Student: The target is a cupin type-2 domain-containing protein from a Bacillota bacterium: MSVKHINEMKEVVYNSNGAQAVHKKSMIGPWNGWEDYVMRFFEIEPGGYTPKHQHPWPQYMFVMEGDGLIDWGEQEEKLQFGHSIVVPDNALHQIKNVGDRPLRFICVVPPRGDL

The starting antibody Fv is: VH: QVQLQQSGADLVRPGASVKLSCTASGFTFTRYAMHWVKQRPEQGLEWIGRILPGNGNTKYAPKFQDKATLTADTSSNTAYLQLSSLTSEDTAVYYCGRTSSEGSWGQGTTLTVSS VL: DIVMTQSQKLMSTSVGDRVSITCKASQIVSMVVAWYQQKPGQSPKPLIYLASDRHTGVPDRFTGSGSGTDFTLTINNVQSDDLADYFCLQTRQAPLTFGAGTKLELK

Co-folded model of the target and the binder:
Amino acid sequence: MSVKHINEMKEVVYNSNGAQAVHKKSMIGPWNGWEDYVMRFFEIEPGGYTPKHQHPWPQYMFVMEGDGLIDWGEQEEKLQFGHSIVVPDNALHQIKNVGDRPLRFICVVPPRGDL
Amino acid sequence: QVQLQQSGADLVRPGASVKLSCTASGFTFTRYAMHWVKQRPEQGLEWIGRILPGNGNTKYAPKFQDKATLTADTSSNTAYLQLSSLTSEDTAVYYCGRTSSEGSWGQGTTLTVSS
Amino acid sequence: DIVMTQSQKLMSTSVGDRVSITCKASQIVSMVVAWYQQKPGQSPKPLIYLASDRHTGVPDRFTGSGSGTDFTLTINNVQSDDLADYFCLQTRQAPLTFGAGTKLELK
């Protein structure tokens, strides 16, 4: 049986090291049979943001709710329900919530990227 | 449908304090920022600040930092704006509202500060 | 603070016309700008968010455009019911700041 509600999953909260008001739940990964990836649920509170950083693994994302920006360093793009994002290896990026509602998205990375 | 019901008009004396209320329905109160705005004739709209009801986090415009206190009661879905040391400059209409795509504003509360 | 400038305080128009109301930010706000309509004695009514997205229920004759510092609200086929004040608002960073407004009146 592999159906679980996100309310059953442990939450990690990031409020330092370049992050503000970021909530993460790692839902699916090697521990329940998906050896090569981790699927994470993110919620960023209004005014919150992820670190502006780059790393040697990709991220694959889908936006479920909210009004956000992805900042690539030289340009910003709007994030709303239905947007999918590919962050290539070593691409500079930051996700910001610029709305007054939660910014919620799914993010898939290799296990080494679920920090 | 988002609905915001604000408390009724108030007449107060200089030097007093007042607490204005904004009761929310039609959305998850604890997950959206609630903004407060002051409007005076000929002076336009001024952002006072906002509260995140889920954790009580606030942000104020600098000019209102020592004038306004934002609180929220999650059991009654009610946000509050407290104004202290009232002067004639505080005579205005005060709105609560949300700025997102599904946002709405309350009907406004007229505050009159008069001796 | 980011200053939002609406250079036209008053615009006169006729039913059926096309009107453009402008708003300029004192620094880059990307597309994080909203537009509001306010009629006398009423609270602000949302029209546009994120520069170009219409709020639910807003007629498609209202369109928003712009990015960076220059923003425009365009009203096509102006109706008599459009007599109101129109405000821009930047929500890119605190403190949130409104334009001073543009009053639209019919000739």

Where do they meet?

Tutor: All structures and outcomes here come from computer prediction, not laboratory measurement. H: and L: mark the antibody's heavy and light chains, target residues have no prefix, and numbering is sequential along each chain. The heavy chain surrounds the loop carrying D100, R101 and P102, and reaches E43, E45 and P46. The light chain covers L69 and V98, along with nearby D67, E76, K78 and Q80.

Student: What does H to E at position H:35 do? The histidine only grazes D100.

Tutor: It is predicted to be harmless but brings no gain, so the starting design remains the parent, the best so far. The glutamate finds no steady partner, and H:S101 loses its hydrogen bond to R101. Neither contact seems decisive here.

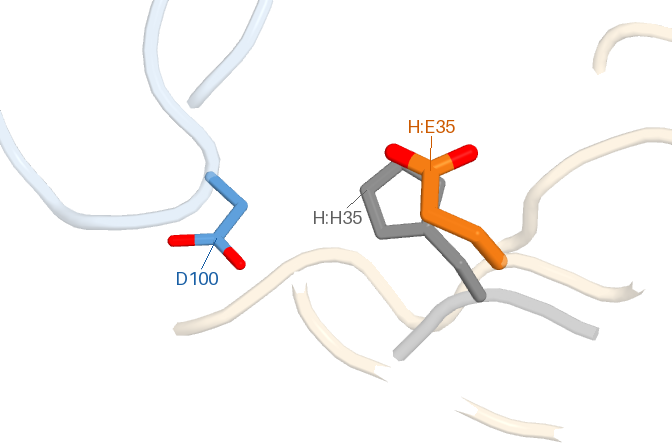
H to E at position H:35 beside D100, with the old side chain gray, the new one orange and target residues blue. Only one of the repeated predictions is pictured each time, with dashes for its possible hydrogen bonds; some don't hold up in repeat predictions, and the text doesn't count them.

Student: Next come L to F at position H:52, S to K at H:101, S to G at L:30 and L to G at L:50. The first three touch P46, R101 and E76 respectively, while L:L50 lies against D67, K78 and Q80.

Tutor: The predicted effect is strongly negative. No reliable binding arrangement emerges, so contacts cannot show which substitution is responsible.

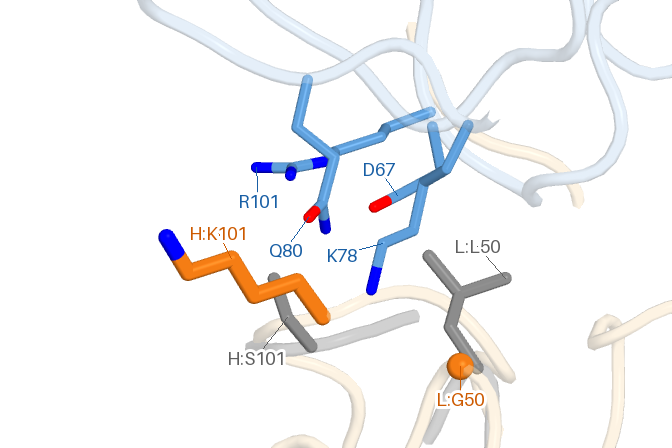
L to G at L:50 and S to K at H:101, overlaid on the parent's pose near D67, K78, Q80 and R101.

Student: What about R to K at position H:31, V to Y at L:32, Y to V at L:49 and R to L at L:92? H:R31 pairs with E43 and L:R92 with E76. L:V32 covers L69 and V98, and framework residue L:Y49 brushes D67 and Q80.

Tutor: This mutant is predicted to be very harmful and cannot be placed with confidence. Tyrosine might crowd the hydrophobic patch, but that is a guess.

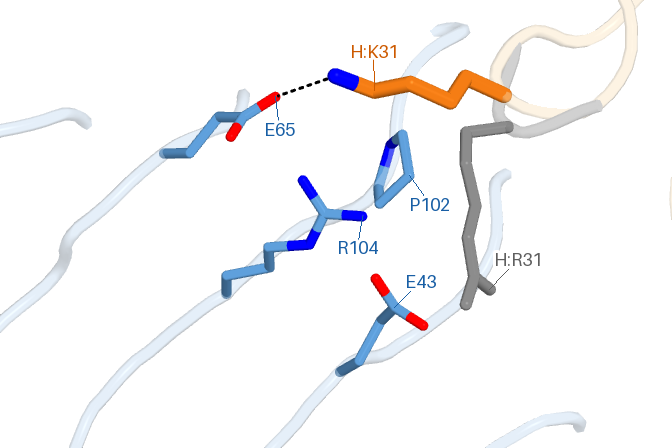
R to K at H:31, with E43, E65, P102 and R104.

Student: And G to K at position H:54, where glycine has no stable contact?

Tutor: That is predicted to be helpful, and this mutant becomes the parent. The lysine forms a salt bridge from CDR-H2 to E43, while H:R31 switches from E43 to E65. Engaging both acidic residues probably explains the gain.

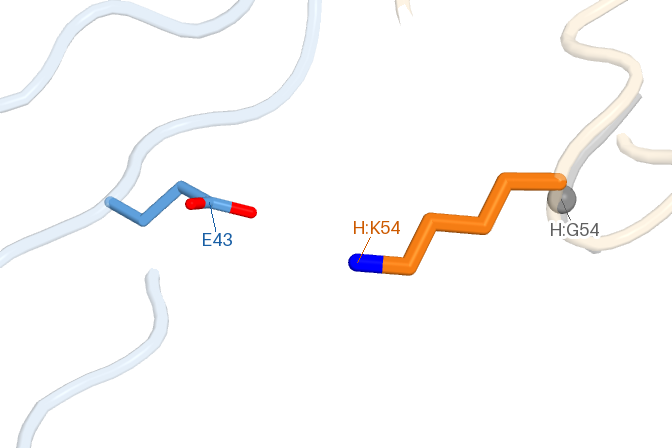
G to K at H:54, beside E43.

Student: Now take S to H at position H:100, M to E at L:31, L to Y at L:50 and S to N at L:52. H:S100 contacts G99 and D100, and all three light-chain residues touch K78.

Tutor: The predicted effect is positive, and all four carry forward. L:Y50 spreads across D67, K78, Q80 and V98 and hydrogen-bonds to the G68 backbone. H:H100 rests against D67 and G99, L:E31 lies along K78, and L:N52 hardly reaches it. The two rings plausibly fill the interface better, though no substitution is tested alone.

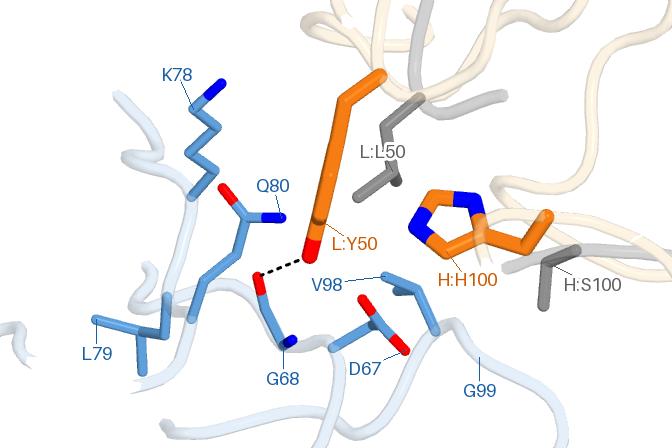
L to Y at L:50 and S to H at H:100, with D67, G68, K78, Q80, V98 and G99.

Student: What of R to Y at position H:31, L to F at H:52, N to L at L:52 and R to S at L:92? In order, the old residues pair with E65, touch P46, graze K78, and contact L69 and E76.

Tutor: Together they are predicted to be harmful. H:Y31 hydrogen-bonds to E65 and R104, and H:F52 meets E45 and P46, but L:L52 has no steady partner and L:S92 merely skims V98. The light-chain losses may outweigh the additions, but the cause is unresolved.

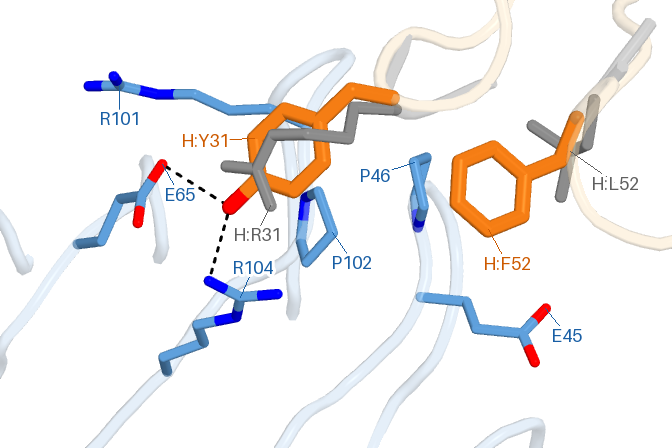
R to Y at H:31 and L to F at H:52, with E45, P46, E65, R101, P102 and R104.

Student: How about A to R at position H:33? The alanine sits against D100, and their backbones share a hydrogen bond.

Tutor: The predicted effect is negative. Arginine keeps that bond and adds a salt bridge to D100, yet its neighbours rearrange: H:R31 returns from E65 to E43, and H:N55 loses its bond to E45. The long side chain may cost more to accommodate than it contributes.

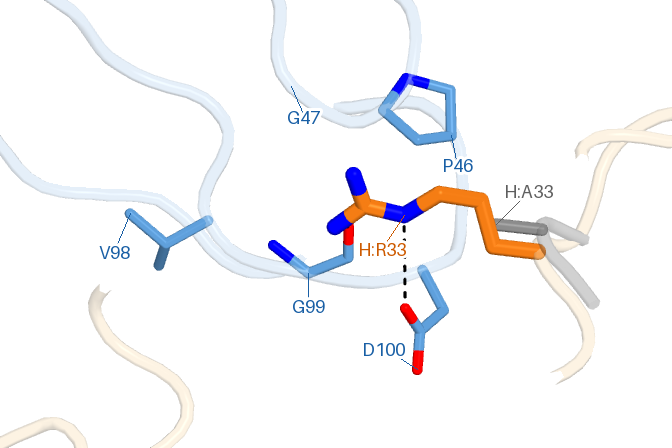
A to R at H:33, with P46, G47, V98, G99 and D100.

Student: Another mutant has R to S at position H:31, H to S at H:100, E to M at L:31 and Y to L at L:50. That replaces the partner of E65, both rings beside D67, and a neighbour of K78.

Tutor: It is predicted to be severely harmful. H:S31 touches only P102, H:S100 makes just a backbone bond to D100, and L:M31 stays on K78. L:L50 misses V98 and G68. Undoing three of the adopted substitutions probably contributes, though the H:31 change may too.

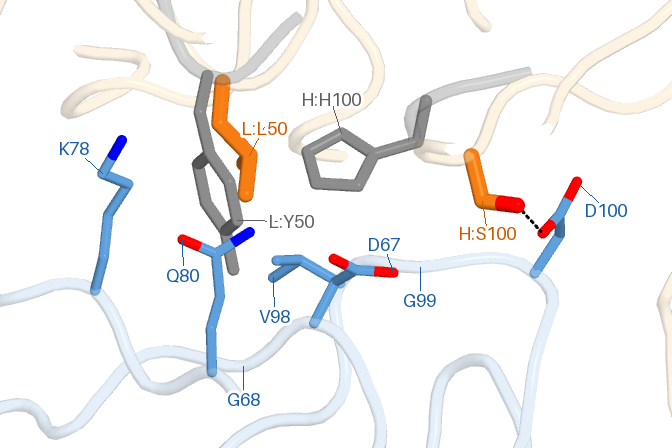
Y to L at L:50 and H to S at H:100, with D67, G68, K78, V98 and D100.

Student: What follows from R to N at position H:31, S to T at H:101, V to L at L:32 and R to G at L:92? The arginines pair with E65 and E76, the serine bonds to D67, and the valine covers L69 and V98.

Tutor: A large negative effect is predicted. H:T101 and L:L32 keep those partners, but both salt bridges vanish. Glycine might also loosen CDR-L3, although no single cause can be isolated.

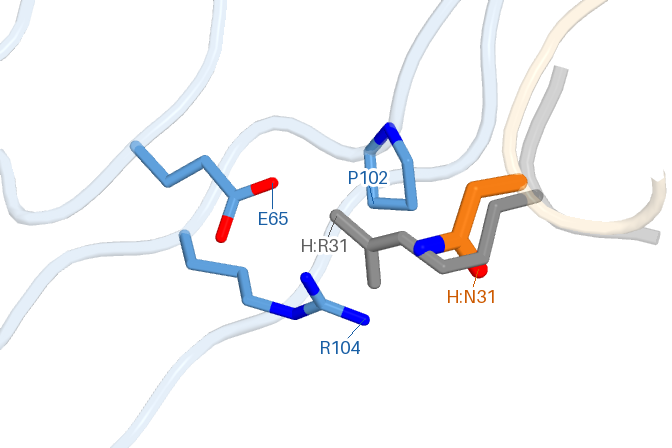
R to N at H:31, with E65, P102 and R104.

Student: And T to Q at position H:99 alone? This CDR-H3 threonine bonds to D100 through both backbone and side chain.

Tutor: That is predicted to be very harmful. Glutamine retains only the backbone bond and presses against D100, while H:H35 loses its packing there and H:S101 its bond to D67. A longer polar side chain may fit poorly and disturb its neighbours.

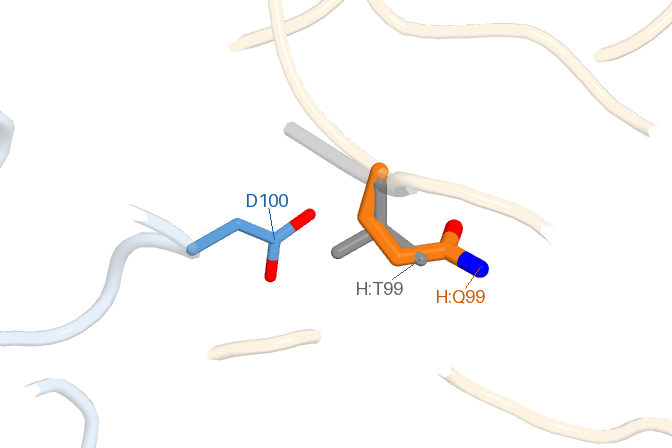
T to Q at H:99, beside D100.

Student: Next are Y to S at position H:32, S to Y at H:101, S to A at L:30 and Y to R at L:50. The first three contact R101, D67 and E76 respectively, and L:Y50 spans the patch around K78.

Tutor: The predicted effect is sharply negative, with no trustworthy placement on the target. Removing two interface tyrosines could be the reason, but there are no contacts to check.

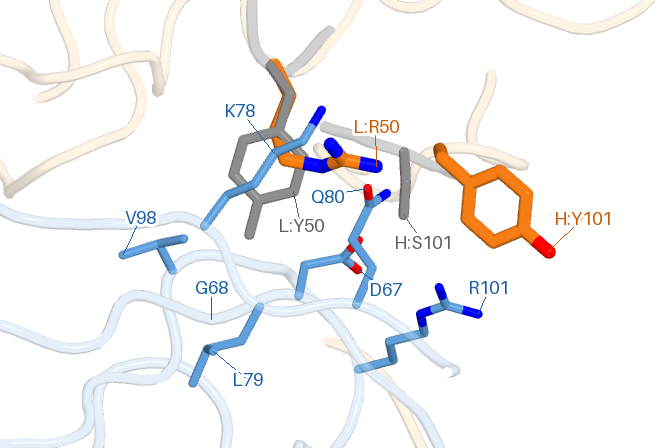
Y to R at L:50 and S to Y at H:101, overlaid on the parent's pose near D67, K78, Q80 and R101.

Student: What about R to P at position L:92? The arginine touches L69 and pairs with E76, close to the positive K96.

Tutor: Proline is predicted to be harmless, with no real gain, so the parent stays. It rests against V98 instead. Perhaps repulsion from K96 offsets much of the old salt bridge's value.

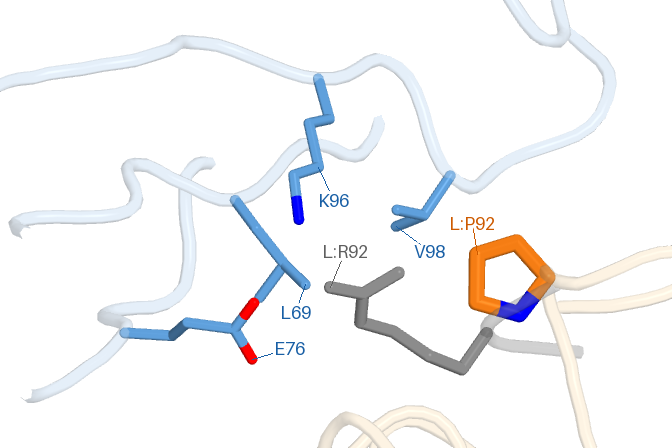
R to P at L:92, with L69, E76, K96 and V98.

Student: And Y to S at position L:50, where the tyrosine contacts D67, G68, K78, Q80 and V98?

Tutor: This substitution is predicted to be harmful. Serine makes only a backbone hydrogen bond to K78. Its neighbours gain polar contacts with K78 and Q80, but these apparently cannot replace the ring's broad coverage.

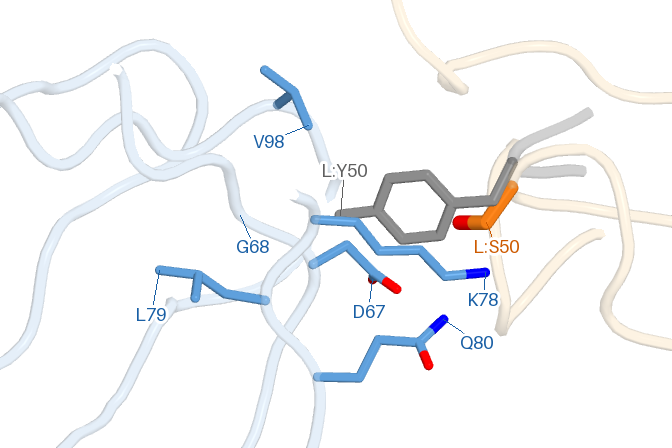
Y to S at L:50, with D67, G68, K78, Q80 and V98.

Student: How about R to E at position H:31, T to L at H:99 and R to Y at L:92? The arginines pair with E65 and E76 but sit near R104 and K96, and the threonine bonds to D100.

Tutor: The predicted effect is positive, making this mutant the parent. H:E31 forms salt bridges with R101 and R104, despite nearby E65. L:Y92 lies on L69 and hydrogen-bonds to both E76 and K96. Turning two repelling neighbours into partners may explain the gain, though credit belongs to the set. H:L99 keeps only the backbone bond to D100, so threonine's hydroxyl seems dispensable in this combination.

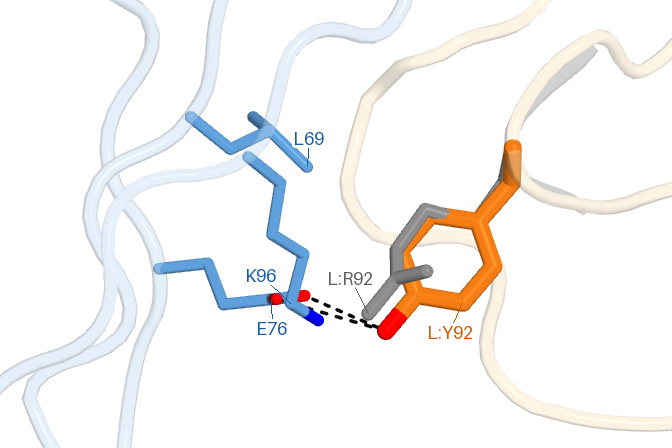
R to Y at L:92, with L69, E76 and K96.

Student: What of H to Y at position H:100, E to D at H:102, S to N at L:30 and Y to W at L:49? The histidine contacts D67, G99 and D100, the glutamate pairs with R101, the serine touches E76, and the tyrosine brushes Q80.

Tutor: They are predicted to be highly harmful, and no dependable complex results. Larger rings might crowd the interface, or the shorter acid might miss R101, but both ideas are speculative.

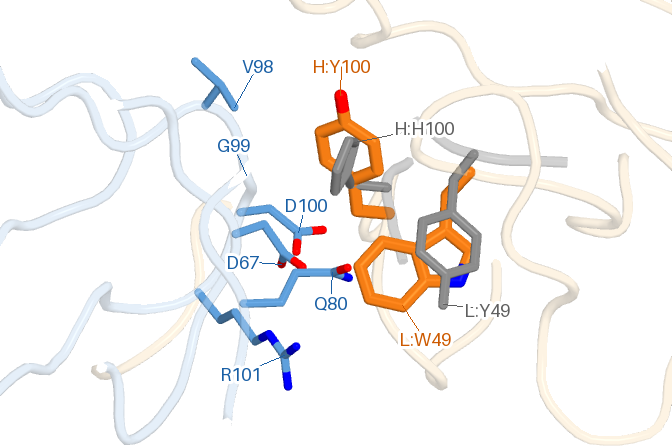
H to Y at H:100 and Y to W at L:49, with D67, Q80, G99, D100 and R101.

Student: Which design is best overall?

Tutor: The parent carrying H:E31, H:K54, H:L99, H:H100, L:E31, L:Y50, L:N52 and L:Y92. Its interface is confidently modelled, and its predicted binding is far better than at the start: VH: QVQLQQSGADLVRPGASVKLSCTASGFTFTEYAMHWVKQRPEQGLEWIGRILPKNGNTKYAPKFQDKATLTADTSSNTAYLQLSSLTSEDTAVYYCGRLHSEGSWGQGTTLTVSS VL: DIVMTQSQKLMSTSVGDRVSITCKASQIVSEVVAWYQQKPGQSPKPLIYYANDRHTGVPDRFTGSGSGTDFTLTINNVQSDDLADYFCLQTYQAPLTFGAGTKLELK

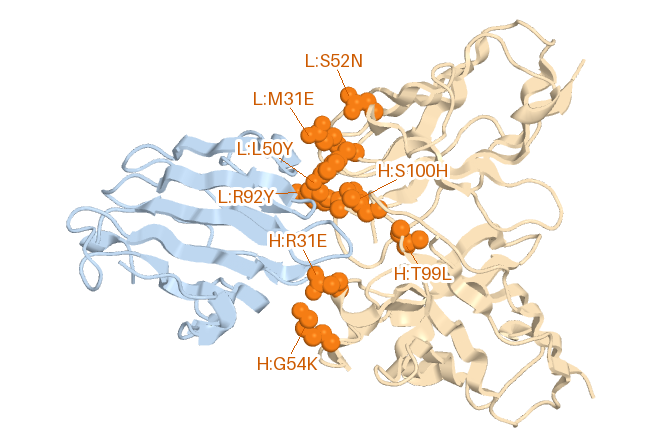
The whole final complex, with the target pale blue, the binder pale orange and side chains that differ from the start as orange spheres.

Student: So what does this target want from a binder?

Tutor: The predictions favor holding D100 through backbone hydrogen bonds from H:33, H:99 and H:100, with charges matched locally around it: lysine at H:54 for E43, and glutamates at H:31 and H:102 for the patch of R101 and R104. They also favor rings that both pack and hydrogen-bond, with tyrosine at L:50 and histidine at H:100 near D67, and tyrosine at L:92 between E76 and K96. A small hydrophobic residue at L:32 covers L69 and V98. Single substitutions support H:K54 and L:Y50, whereas the other new residues are supported only in groups.

The predictions argue against arginine at H:33, glutamine at H:99 and shrinking L:50 to serine. An added salt bridge is no guarantee of improvement, so check the space and the other charges around it.